User: The target is the head decoration protein from Marinomonas.

Target sequence: MSDNYGMASVEDVSENFIPFITGEKPQITDTVTIASGSNVAQRALLGRVTATGKYIPCVKTATDGSQIPRRIAIYATDATAADALCPVYCEVECNPSLLVLDDSWSSTNEVKELLADQGIYLRLPV

Starting nanobody, numbered sequentially: QVKLEESGGGLVQAGRSLRLSCAASEHLFNLPTIGWFRQAPGKERESVAVIFNDLDMRSYADSVKGRFTISRDNAKKTLYLQMNSLKPEDTAVYYCAAQESPETGKWSWGQGTQVTVSS

Reply: All structures and binding effects here are computed predictions, not laboratory measurements.

User: The first trial is E103F+T104P in the nanobody's CDR3. E103 grazes target Q42 and A76, and T104 grazes A76. Would this hurt the binder's grip?

Reply: Yes, predicted binding weakens sharply, with no reliable pose. Those faint contacts hardly explain it, though proline may distort the loop. The starting design remains the baseline.

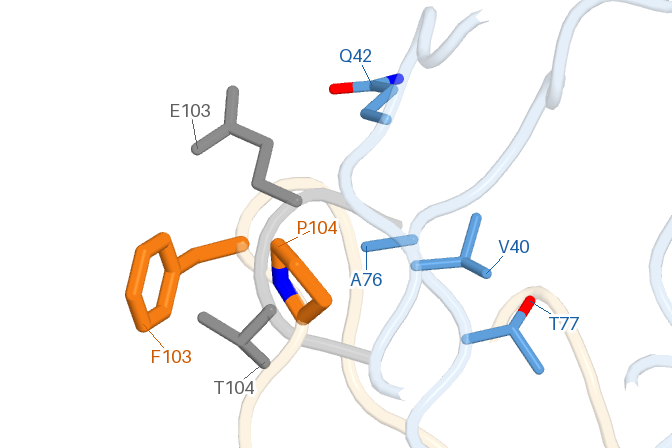
E103F+T104P laid onto the baseline pose near target Q42 and A76, with old side chains gray, new ones orange and target residues blue. Only one of the repeated predictions is pictured each time, with dashes for its possible hydrogen bonds; a bond that most other predictions lack is treated as absent in the text.

User: Binder P32 rests on target Y75, T33 brushes it, and F52 in CDR2 touches target T31, Y75 and L85 through P87. Is complex formation favoured by P32V+T33Y+F52V?

Reply: It is strongly disfavoured in the model, which finds no convincing placement. Valine probably cannot cover the aromatic ring's broad patch, but the CDR1 mutations may also contribute.

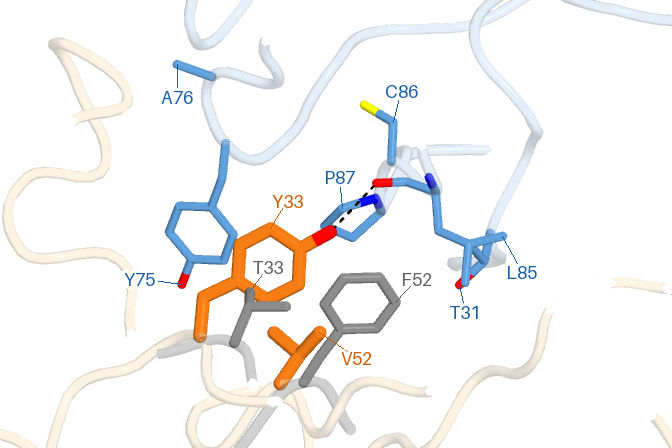
F52V and T33Y near target T31, Y75, L85 and P87.

User: In CDR3, Q99 hydrogen-bonds to the backbone of target A76. P102 pairs backbones with A76 and lies against Y75. Does Q99W+P102H gain or lose affinity?

Reply: It loses much of its predicted affinity, and its position becomes uncertain. The bulky rings may crowd the hydrogen bonds to target A76.

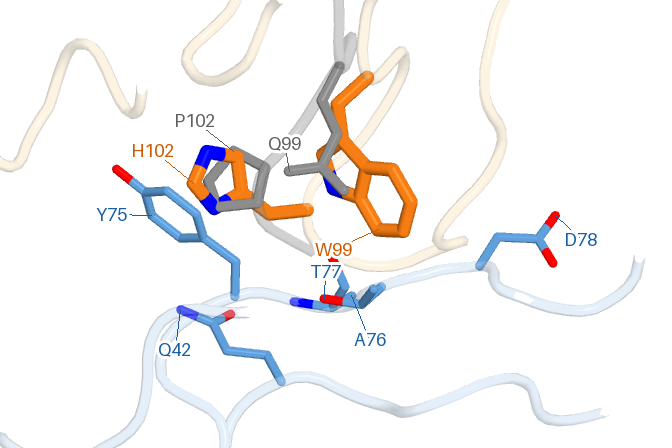
Q99W+P102H beside target Q42, Y75 and A76.

User: In CDR2, L55 touches target I74, Y75 and P87, while S59 hydrogen-bonds to target T31. Is L55F+S59T favourable for binding?

Reply: It is predicted to be very unfavourable, with no dependable pose. Both mutations preserve chemical character but add bulk, so one or both sites may be tight.

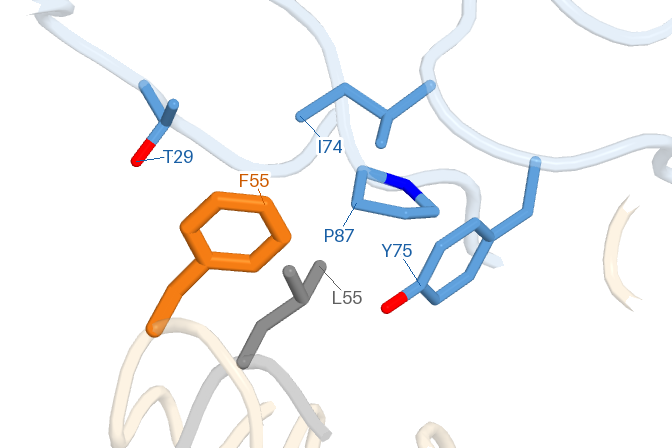
L55F near target I74, Y75 and P87.

User: In CDR3, E100 has no steady contact, P102 holds target Y75 and A76, and G105 pairs backbones with target D78. Would E100L+P102Q+G105T hurt the grip?

Reply: No, predicted binding improves, and this becomes the baseline. Q102 keeps proline's contacts and adds a hydrogen bond to target Q42. T105 trades the backbone bond for packing along target A76 through D78, while L100 finds no steady partner.

Elsewhere, the backbones of binder P32 and D54 now hydrogen-bond to target Y75. The framework loses contact with target S36 and A82, although its E44 reaches A81. A better-anchored CDR3 may explain the gain, but no mutation is tested alone.

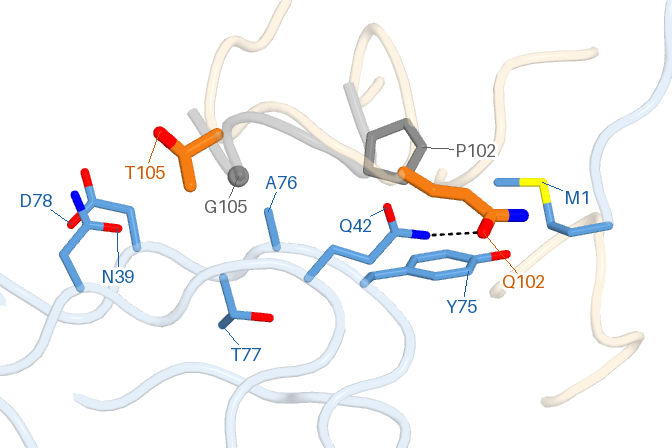
P102Q and G105T alongside target Q42 and Y75 through D78.

User: Binder P32 sits on target Y75, V50 on target L85, and F52 spans both. Is complex formation favoured by P32L+V50A+F52L?

Reply: It is heavily disfavoured in the prediction, leaving no trustworthy pose. Shrinking both CDR2 residues probably uncovers target L85, and losing proline may loosen CDR1.

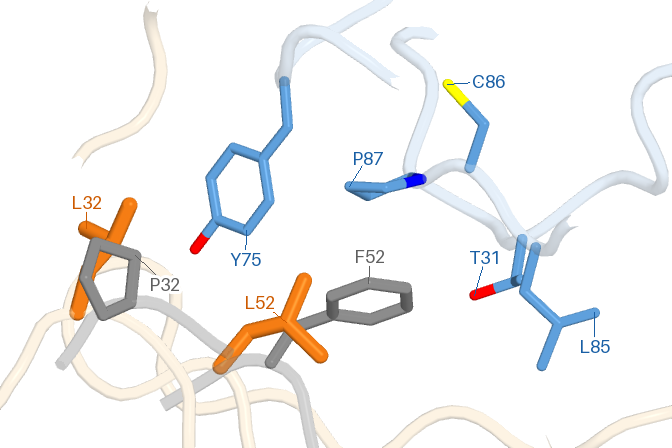
F52L and P32L near target Y75, L85 and P87.

User: Binder T33 and N53 only skim target Y75. Does T33V+N53Y gain or lose affinity?

Reply: Predicted affinity falls steeply, so the baseline stays. V33 settles against target Y75 and binder S59 reaches target L85, but Y53 makes no lasting contact. The backbone bonds from binder P32 and D54 to Y75 disappear, which may outweigh the added packing.

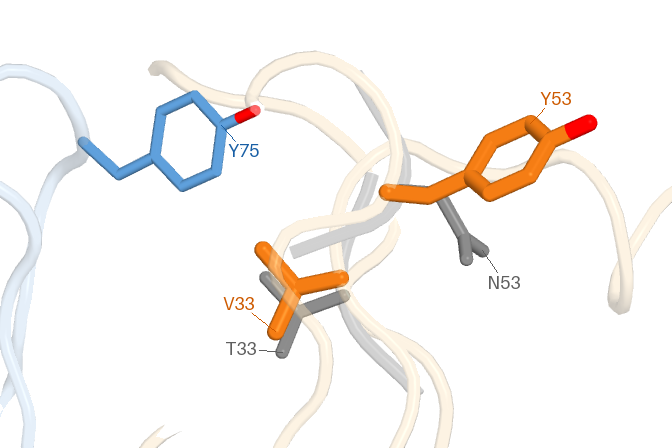
T33V+N53Y around target Y75.

User: Binder S59 hydrogen-bonds to target T31, and Q102 to target Q42 and A76. Is S59L+Q102M favourable?

Reply: It is markedly unfavourable in the model, with no clear binding arrangement. Both replacements are nonpolar, so losing the side-chain bonds to target T31 and Q42 is a plausible cause.

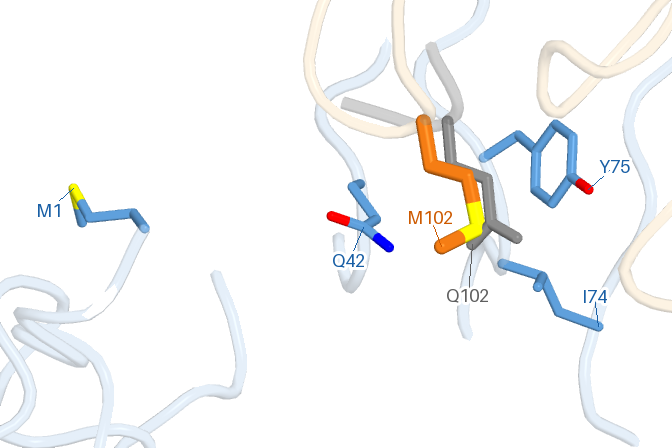
Q102M near target Q42, I74 and Y75.

User: Binder F52 covers target Y75 and L85 through P87, S59 bonds to target T31, and E103 brushes target M1, Q42 and A76. Would F52L+S59N+E103L hurt the grip?

Reply: Yes, binding is expected to weaken greatly, and the pose is unresolved. Leucine lacks the ring's flat surface, and asparagine, though polar, may not fit where serine does.

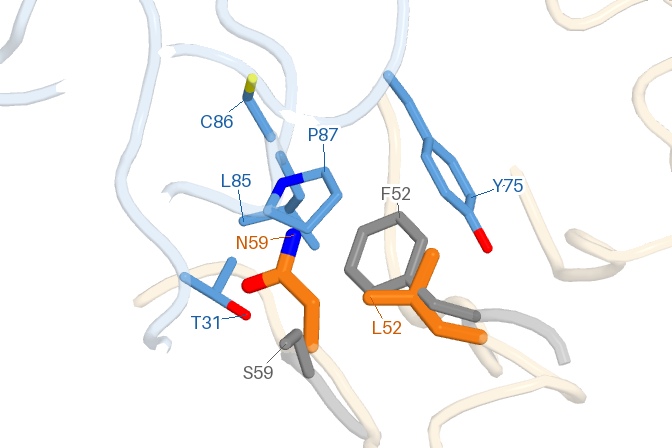
F52L and S59N laid onto the baseline pose near target T31, Y75 and L85.

User: T33 in CDR1 lightly touches target Y75, and T104 in CDR3 lightly touches target A76. Is complex formation favoured by T33A+T104I?

Reply: It is favoured in the prediction, giving a new baseline. A33 nestles against target Y75, while I104 still only grazes A76. Binder F52 regains contact with target T31, and S59 adds L85. The small alanine may let the surfaces sit closer, though its effect is not isolated.

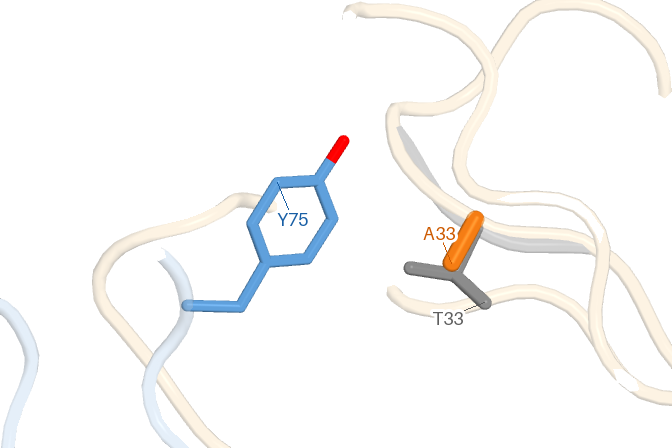
T33A beside target Y75.

User: Binder Q99 bonds to the backbone of target A76, and E103 skims target Q42 and A76. Does Q99Y+E103G gain or lose affinity?

Reply: It suffers a large predicted loss. Y99 keeps the bond and touches target Y75, G103 remains peripheral, and binder M57 reaches target P87. However, binder A33, D54 and L55 lose interactions with Y75. The new ring may displace those partners, or glycine may slacken the loop.

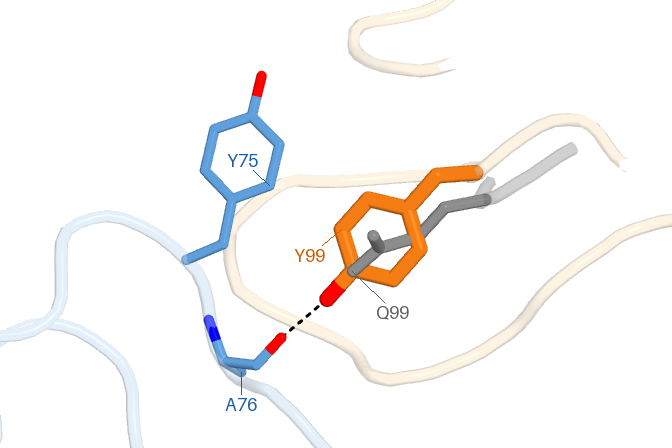
Q99Y next to target Y75 and A76.

User: In CDR2, M57 lies against target T29 and D30, and R58 has no stable contact. I104 in CDR3 grazes target A76. Is M57L+R58T+I104A favourable?

Reply: It is predicted to be favourable and becomes the baseline. L57 keeps methionine's contacts and adds target T31, which T58 also brushes. A104 still just skims target A76. Branched leucine may fit this strand more snugly, although the three mutations share the credit.

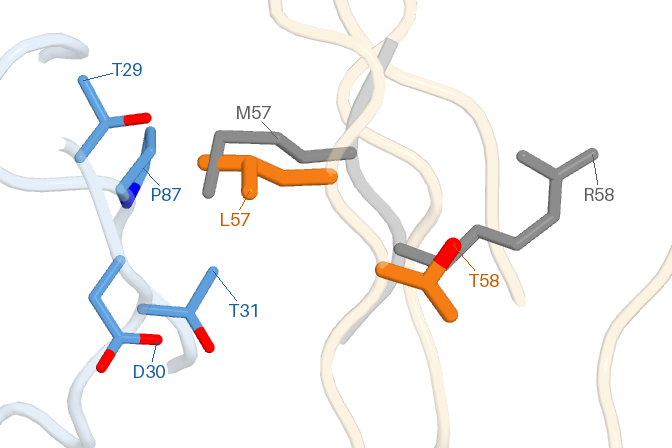
M57L and R58T along target T29, D30 and T31.

User: Binder F52 and L55 both touch target Y75 and P87, and L57 lines target T29 through T31. Would F52L+L55Y+L57F hurt the grip?

Reply: Yes, modelled binding drops sharply, with no credible pose. Rings at 55 and 57 apparently cannot replace the one at 52, suggesting that shape matters beyond overall hydrophobicity.

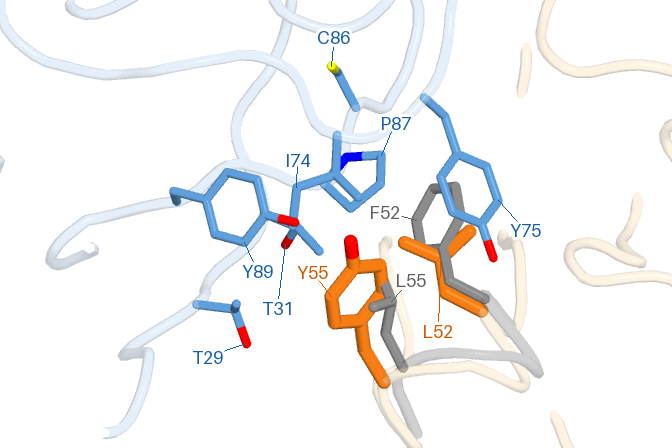
F52L and L55Y laid onto the baseline pose near target I74, Y75 and P87.

User: Binder A33 touches target Y75, L55 touches target I74, Y75 and P87, and Q99 bonds to target A76. Is complex formation favoured by A33T+L55R+Q99N?

Reply: The model strongly disfavours it and cannot place the binder with confidence. Arginine brings charge to a largely nonpolar patch, and asparagine may be too short to reach A76. Threonine at 33 is tolerated in earlier baselines, making it a less likely cause.

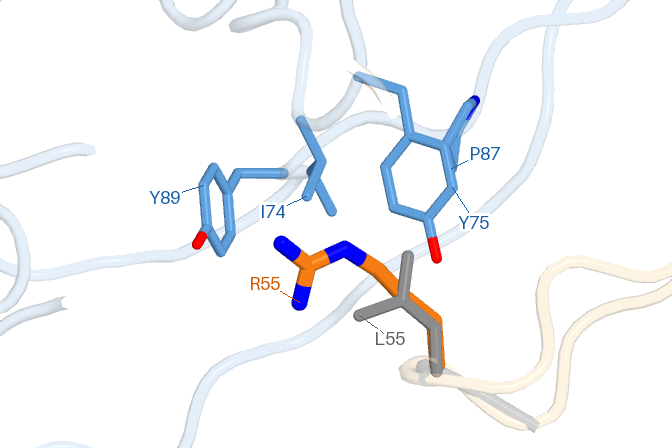
L55R laid onto the baseline pose near target I74, Y75 and P87.

User: Binder D54 skims target Y75, S59 bonds to target T31 and touches L85, and T105 lies along target A76 through D78. Does D54S+S59Y+T105N gain or lose affinity?

Reply: Predicted affinity drops substantially, and the pose shifts. S54 still skims target Y75, and Y59 touches T31 and L85 without the hydrogen bond. N105 moves to target A84 and the backbone of D83. Binder Q102 gains bonds to target T77 and L85, and E103 leans on A76, but binder P32 and A33 lose Y75. The new contacts seemingly cannot compensate for those lost.

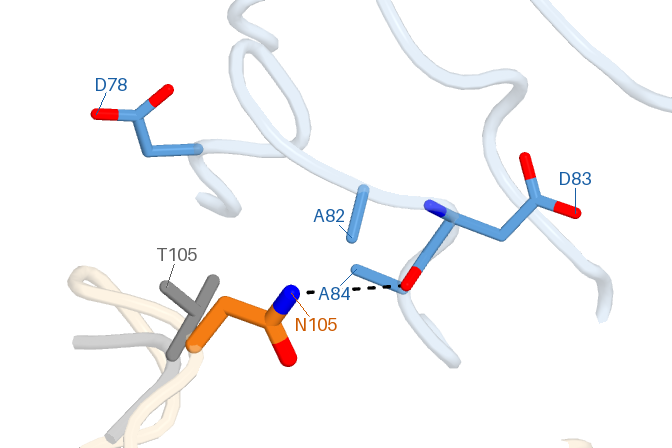
T105N near target D78, D83 and A84, with the old binder laid onto the new pose.

User: Which design is best overall?

Reply: The baseline carrying T33A+M57L+R58T+E100L+P102Q+T104A+G105T is predicted to bind far better than the start, with a confidently modelled interface.

Its sequence is: QVKLEESGGGLVQAGRSLRLSCAASEHLFNLPAIGWFRQAPGKERESVAVIFNDLDLTSYADSVKGRFTISRDNAKKTLYLQMNSLKPEDTAVYYCAAQLSQEATKWSWGQGTQVTVSS

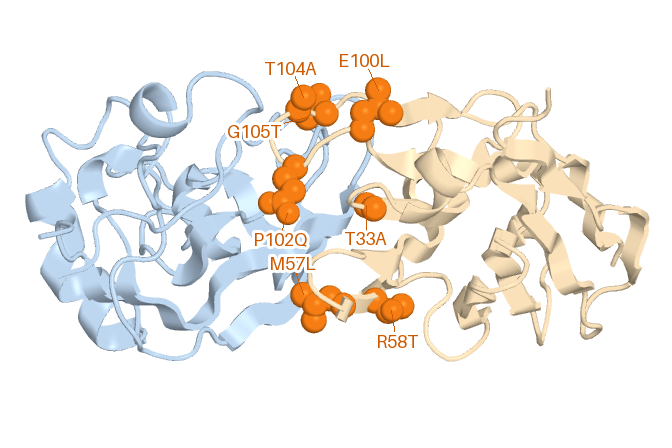
The final complex, with the target pale blue, the binder pale orange and side chains that differ from the start as orange spheres.

User: What does this target want from a binder?

Reply: The predictions favour surrounding target Y75 and covering the nonpolar patch from L85 to P87. On the binder, that means proline at 32, a small alanine at 33, valine at 50, an aromatic ring at 52 and leucine at 55. Along target T29 through T31, they favour leucine at 57 and a small hydrogen-bonding serine at 59. In CDR3, glutamines at 99 and 102 bond to target A76 and Q42, while threonine at 105 lies along A76 through D78. Position 104 accepts threonine, isoleucine or alanine.

The predictions argue against shrinking F52, enlarging S59, putting rings or charge at 55, replacing Q99 or E103, and gaining contacts at the expense of those around target Y75. Because every trial combines mutations, these preferences for single positions remain inferences.